# Tuning a nanobody against a Swt1-like HEPN domain

The target is a Swt1-like HEPN domain-containing protein from Anaerobacillus, and the sequence here may cover just one domain of it. The nanobody's site is a helical surface that mixes charged, polar and hydrophobic side chains.

Target sequence: MNEKELEYMKSAYGMLYEIEVKLDRMIVANLTKKYGYTWLLQRYETKTALHTRISYFVRYPNTLPHFTEDQIKLLYKLPNIRNKIAHAVLIDESEYKQIEKCYRLVKRQPIRKRERKSLIS

Starting nanobody: QVQLQESGGGLVQAGGSLRLSCAASGRTSSVDAMGWFRQAPGKEREFVAAINLKSGSTKYVDSVKGRFTISRDNSKNTVYLEMNSLKPEDTAVYYCGASLVGDTGLRDPGWYVYWGQGTQVTVSS

Modelled complex:
């Protein structure tokens, strides 16, 4: 792996790292607020696998910041790409662009879900 | 937004057969794989079988290989689990799950974003 390829892979890993950290922060902040810290400690491991972390956004759609089904499907492509990077397998341009798209998608999300005013009790 | 409905569970004698069905409704075009899991009282949910809905590729836990067959009917958005040579240790609630990806990791329930309510299978000796 030459120097250009190494910088390419470092950049991809950096984006993945930031995605994972932010998804974790979103899960912890919102589920703690809704259900309490003791509840969260019994159900959530901060070192869990990426695909399990993504699944929380489908399982708690009213508590976690929203991702559409298409966005969730896009996020679910990341665990395989992460495994390639972890084994020092060079990822292709399509995989890199997939990470970039997910990175922008996740980066734009707030850590805490925005509260909505109830118009009907 | 996919809803899953299991059916076909029941009571059967050891050595018998059952066919479970899992009908998917809603935005089913986004679902790339479906799987069966089971949970006996006091135990964790266990992977049984999975099928990639695009390729038809299947995976099984070792304890059911040669006895269980997972299959699909894409025209009905339905997945089946044909269970033959049933044993008392197959007794459990069987859950159907749906995944938005079909490539890897389908033995782990964390890959499944939609779940049915479960159907009871009881195998008497």
């Amino acid at each position: 792996m030459n120097e250009k390829e190494l910088e390419y892979m470092k950049s991809a890993y950096g984006m993945l790292y930031e995605i994972e950290v932010k998804l974790d922060r979103m899960i912890v902040a919102n589920l703690t607020k809704k259900y309490g810290y003791t509840w969260l400690l019994q159900r959530y491991e901060t070192k869990t696998a990426l695909h399990t972390r993504i699944s929380y956004f489908v399982r708690y759609p009213n508590t976690l910041p929203h991702f559409t089904e298409d966005q969730i499907k896009l996020l679910y492509k990341l665990p395989n790409i992460r495994n390639k990077i972890a084994h020092a397998v060079l990822i292709d341009e399509s995989e890199y662009k997939q990470i970039e798209k997910c990175y922008r998608l996740v980066k734009r999300q707030p850590i805490r879900k925005r509260e909505r005013k109830s118009l009907i009790s | 937004q996919v809803q899953l409905q299991e059916s076909g569970g029941g009571l059967v004698q050891a050595g018998g057969s059952l066919r479970l069905s899992c009908a998917a409704s809603g935005r089913t075009s986004s679902v790339d794989a479906m799987g069966w899991f089971r949970q006996a009282p006091g135990k964790e949910r266990e992977f049984v079988a999975a099928i990639n809905l695009k390729s038809g590729s299947t995976k099984y836990v070792d304890s059911v290989k040669g006895r269980f067959t997972i299959s699909r009917d894409n025209s009905k958005n339905t997945v089946y689990l044909e269970m033959n040579s049933l044993k008392p240790e197959d007794t459990a609630v069987y859950y159907c799950g749906a995944s938005l990806v079909g490539d890897t990791g389908l033995r782990d329930p964390g890959w499944y974003v939609y779940w049915g309510q479960g159907t009871q299978v009881t195998v008497s000796s």

All the structures and binding effects below are computed by a structure prediction model, and none is measured at the bench. Residues are numbered sequentially along each chain, with no antibody numbering scheme.

At the start, the nanobody's CDR3 loop supplies most of the contacts, while CDR1 meets the target's Lys73. Each round makes one or two swaps in the reference, the best design so far.

## CDR3 around Tyr76 and Asn80

Round 1 tries T104Q + W111Y, and predicted affinity is higher. Thr104 hydrogen-bonds to the target's Asn80, whereas the longer Gln104 still rests against Asn80 but bonds to the backbone of target Tyr76. Tyr111 covers the same target residues as the tryptophan it replaces (His51, Tyr76 and Pro79), so a smaller aromatic ring seems sufficient. Neither swap can be credited alone, and both enter the reference.

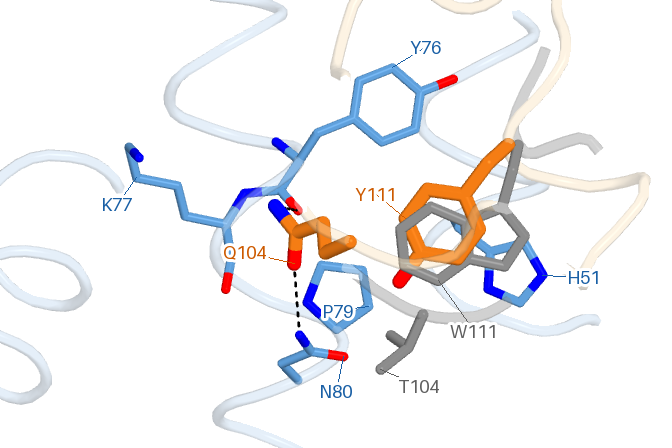
T104Q + W111Y beside target His51, Tyr76, Pro79 and Asn80, with old side chains in gray, new ones in orange and target residues in blue. The close-ups each come from a single predicted structure, whose polar contacts are dashed; the text counts only contacts that most of the models share.

In round 2, Q104M + Y111Q lowers predicted affinity. The model can no longer place the nanobody reliably, so there are no new contacts to read. Methionine lacks the amide that bonds to the target's backbone, and glutamine lacks the ring that lies against His51, Tyr76 and Pro79. Either loss could matter, and the reference stays.

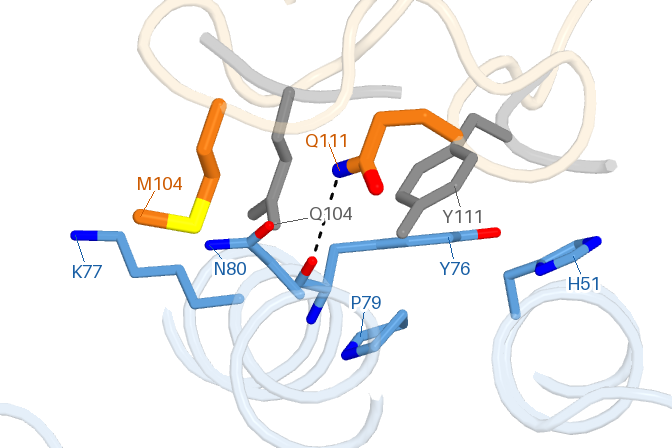
Q104M + Y111Q near target His51, Tyr76, Pro79 and Asn80.

## CDR3 against His51 and Thr52

Round 3 makes G110Q, and predicted affinity is much higher. Glycine, with no side chain, only grazes the target. Gln110 sits against target Thr52 and hydrogen-bonds to it, while its backbone bonds to target Tyr76.

Elsewhere, the nanobody's Leu100 and Tyr114 gain contact with target Glu69, with Tyr114 adding a hydrogen bond. Its Ser30 and Val113 give up packing against target Glu69 and Ser55, respectively. The gain may therefore reflect both a filled gap and a resettled interface. This design becomes the reference.

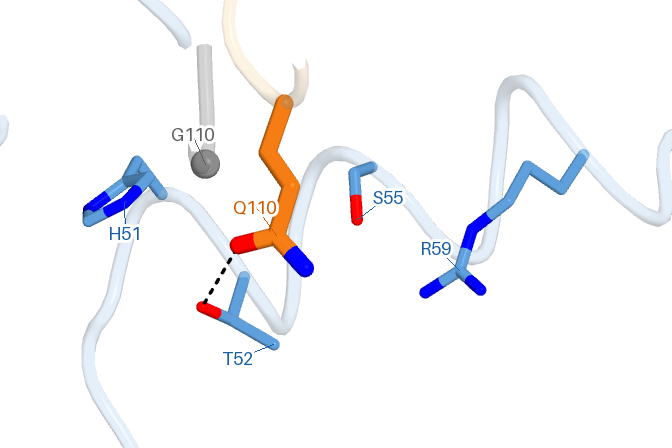
G110Q with target His51, Thr52, Ser55 and Arg59.

D108Q follows in round 4, with lower predicted affinity. Gln108 keeps the aspartate's hydrogen bond to target His51 and even adds packing there. However, two other hydrogen bonds vanish, from the nanobody's Ser30 backbone to target Lys73 and from its Gln110 to target Thr52. Those losses seem to outweigh the local gain, and Asp108 stays.

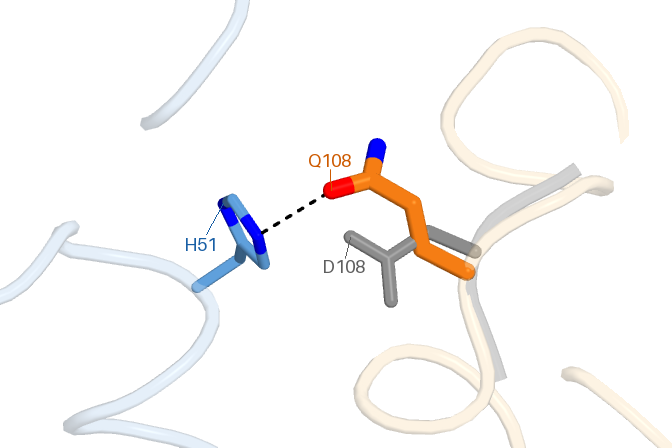
D108Q next to target His51.

## CDR1 and Lys73

Round 5 tests M34T, which leaves predicted affinity essentially unchanged. Neither side chain keeps up any contact with the target, which probably explains the indifference. The reference retains Met34.

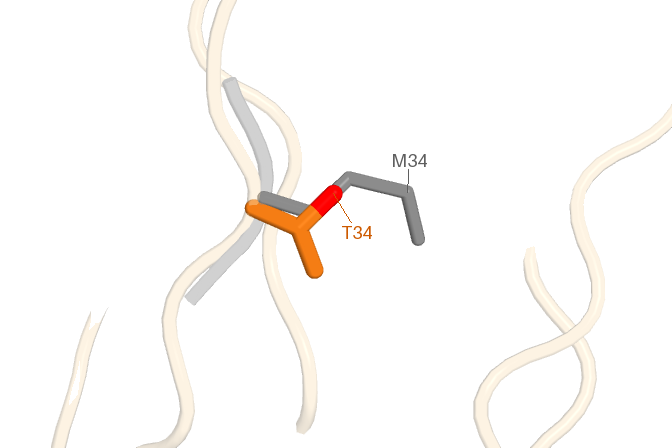
M34T, with no target residue close enough to draw.

With D32T in round 6, predicted affinity is much lower. Asp32 forms a salt bridge with target Lys73, and a neutral threonine cannot replace that charge pairing. The variant has no dependable placement, suggesting that the bridge helps anchor the nanobody. Asp32 is kept.

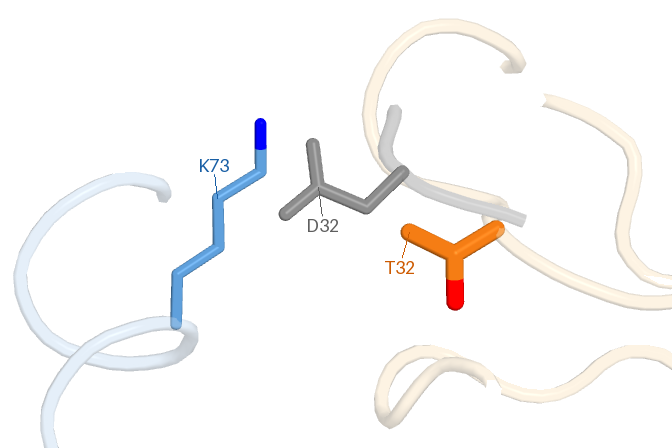
D32T beside target Lys73.

## CDR3 from Val58 to Asn80

Round 7 combines Q104T + V113A and gives much lower predicted affinity. In the current reference, Gln104 leans on target Asn80 and now bonds to that residue's backbone, while Val113 touches target Val58. With both shortened, the modelled complex becomes uncertain and the pair is dropped. The starting design accommodates Thr104, which casts suspicion on Ala113, though that swap is not tested alone.

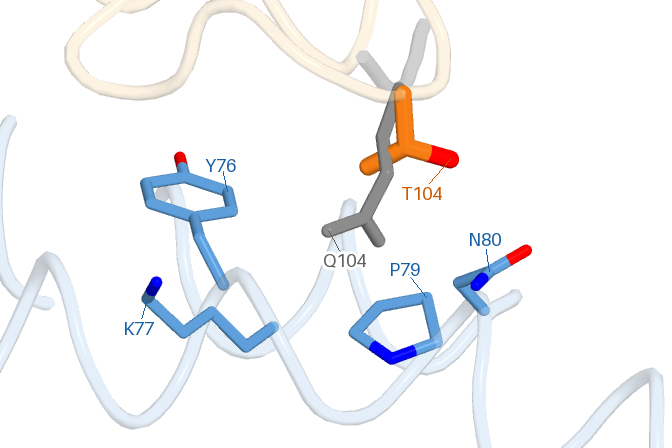
Q104T with target Tyr76, Lys77, Pro79 and Asn80.

Round 8 brings V101D, and predicted affinity falls sharply. Val101 lies against the ring of target Tyr76, whereas Asp101 forms a salt bridge with target Lys77. A new charge pair can look attractive, but a charged group is costly to pull out of water, and the hydrophobic contact is apparently worth more here. Valine stays.

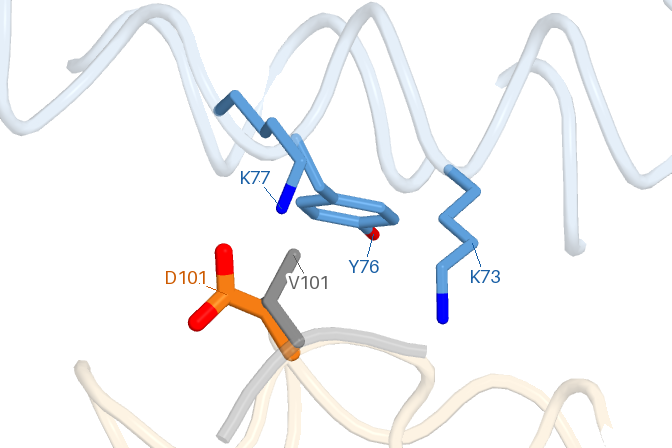
V101D among target Lys73, Tyr76 and Lys77.

For Q104S + V113L in round 9, predicted affinity is far below that of the reference, which stands. No trustworthy arrangement emerges. Serine may be too short to reach the backbone of target Asn80, and leucine, though hydrophobic, may fit poorly beside target Val58.

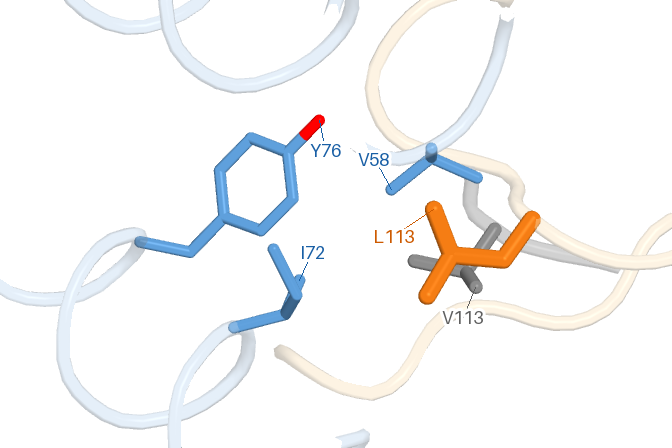
V113L near target Val58, Ile72 and Tyr76.

Round 10 pairs Q104I + V113A, and predicted affinity is again much lower. Isoleucine's side chain cannot hydrogen-bond to target Asn80, and alanine offers target Val58 less surface. The docking is too uncertain to show which matters, and the pair is discarded. Ala113 is shared with round 7, but both rounds also remove Gln104.

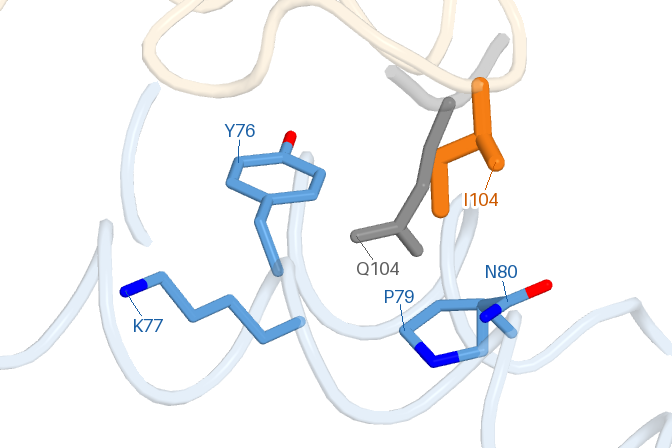
Q104I with target Tyr76, Lys77, Pro79 and Asn80.

## The face from Glu69 to Pro79

S30Y + V101Q, in round 11, makes predicted affinity much lower. In the reference, CDR1's Ser30 hydrogen-bonds to target Glu69 and, through its backbone, to target Lys73. Tyrosine may crowd that spot, while glutamine puts a polar group where Val101 meets target Tyr76. Both explanations are tentative because the model finds no convincing fit, and neither swap is kept.

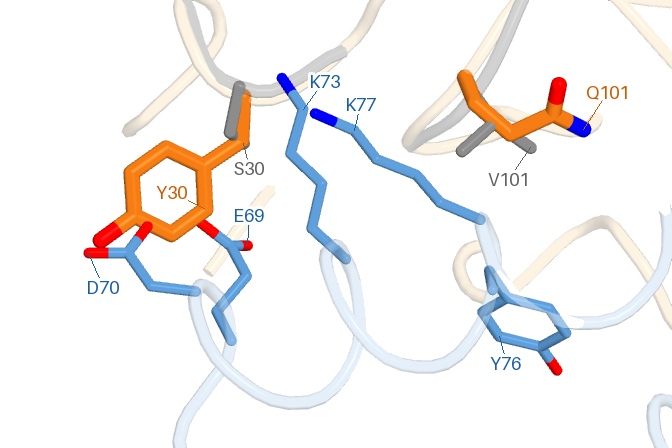
S30Y + V101Q laid onto the reference's pose, near target Glu69, Lys73 and Tyr76.

Round 12 applies D32T + Y114L, and predicted affinity drops steeply. The swaps remove the charge that pairs with target Lys73 and the hydroxyl-bearing ring that meets target Glu69, leaving the nanobody's position unresolved. D32T is already very damaging alone, so this says little about Leu114. The reference holds.

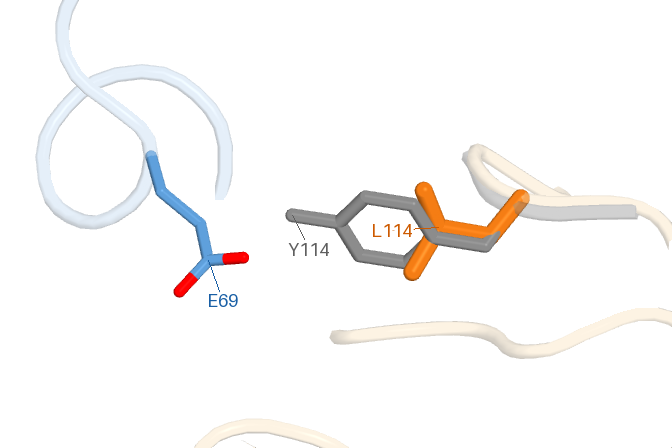
Y114L laid onto the reference's pose, beside target Glu69.

In round 13, Y111L yields much lower predicted affinity. Tyr111 nestles against target His51, Tyr76 and Pro79, but with leucine the model settles on no clear binding mode. Both tryptophan and tyrosine occupy this patch, so it seems to call for a flat aromatic ring beyond simple hydrophobicity. Tyr111 remains.

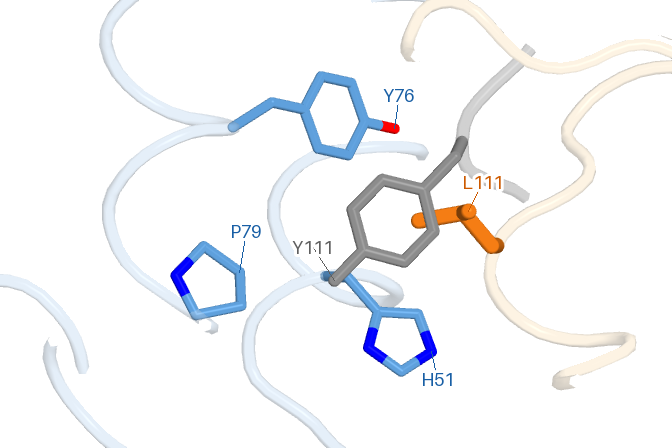
Y111L with target His51, Tyr76 and Pro79.

Round 14 introduces Y114E, and predicted affinity is far lower. Tyr114 both touches and hydrogen-bonds to target Glu69, whereas Glu114 holds no lasting contact. Loss of the ring and repulsion between the two carboxylates are plausible causes. The swap is set aside.

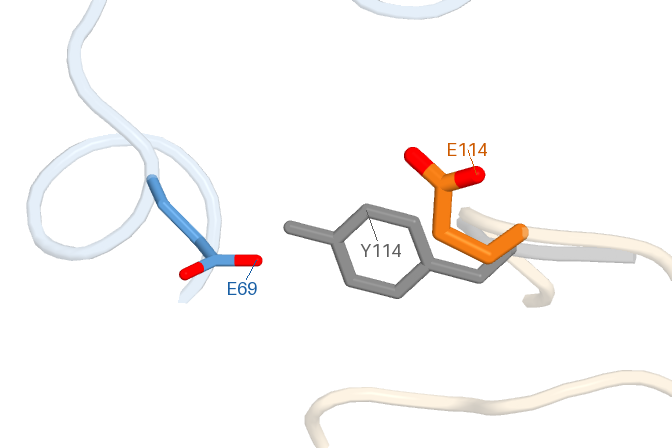
Y114E next to target Glu69.

## CDR3 at Thr52 and Ser55

Round 15 makes Q110D, and predicted affinity is higher. Asp110 preserves the packing and hydrogen bond at target Thr52 and the backbone bond to target Tyr76, and it adds contact with target Ser55. The shorter side chain may sit more snugly against the helix. Target Arg59 is nearby and could favor a negative charge, although no salt bridge appears. Asp110 joins the reference.

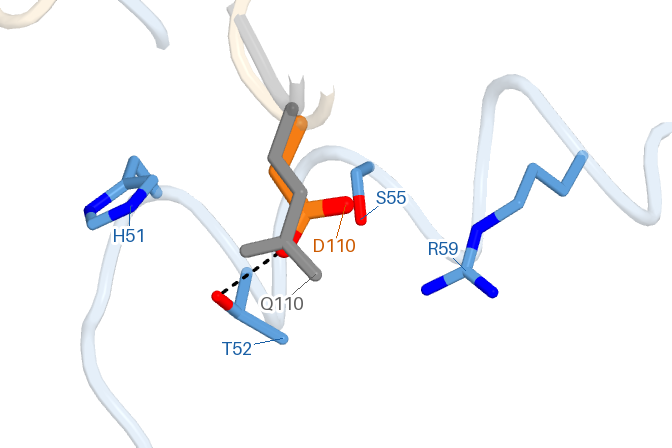
Q110D with target His51, Thr52, Ser55 and Arg59.

## The whole interface

The best design overall comes from round 15. It carries T104Q + G110D + W111Y relative to the start, with much higher predicted affinity and a confidently modelled interface.

Final nanobody: QVQLQESGGGLVQAGGSLRLSCAASGRTSSVDAMGWFRQAPGKEREFVAAINLKSGSTKYVDSVKGRFTISRDNSKNTVYLEMNSLKPEDTAVYYCGASLVGDQGLRDPDYYVYWGQGTQVTVSS

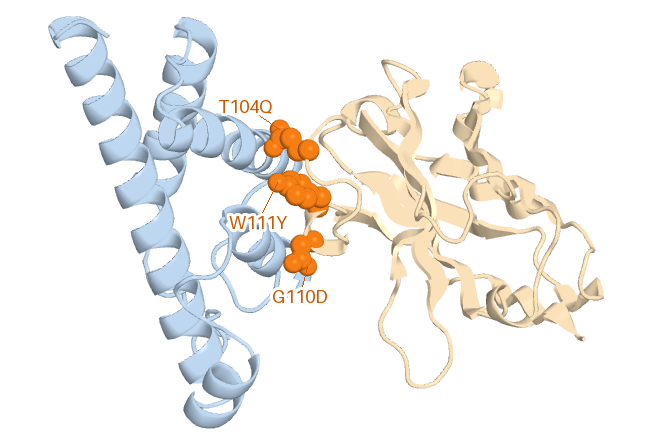
The final complex, with the target in pale blue, the nanobody in pale orange and the side chains that differ from the start as orange spheres.

For this target, the predictions favor a hydrophobic center bordered by well-matched polar groups. In the center, the nanobody's Val101 and an aromatic ring at 111 meet target Tyr76, supported by Leu100 on target Ile72 and Val113 on target Val58 and Tyr76.

Around that center, they favor Asp32 opposite target Lys73, Tyr114 at target Glu69 and Asp108 at target His51. Position 110 benefits from a side chain that hydrogen-bonds to target Thr52, with aspartate the best of those tried. The nanobody's small Ser30, amide-bearing Gln104 and compact Val113 also look worth keeping, though their evidence comes only from paired swaps.

The predictions argue against neutralizing position 32, removing the ring at 111, or putting an acidic side chain at 101 or 114. They also caution against judging a swap by its new contact alone, since Asp101 and Gln108 each gain one while losing others, and both lower predicted affinity.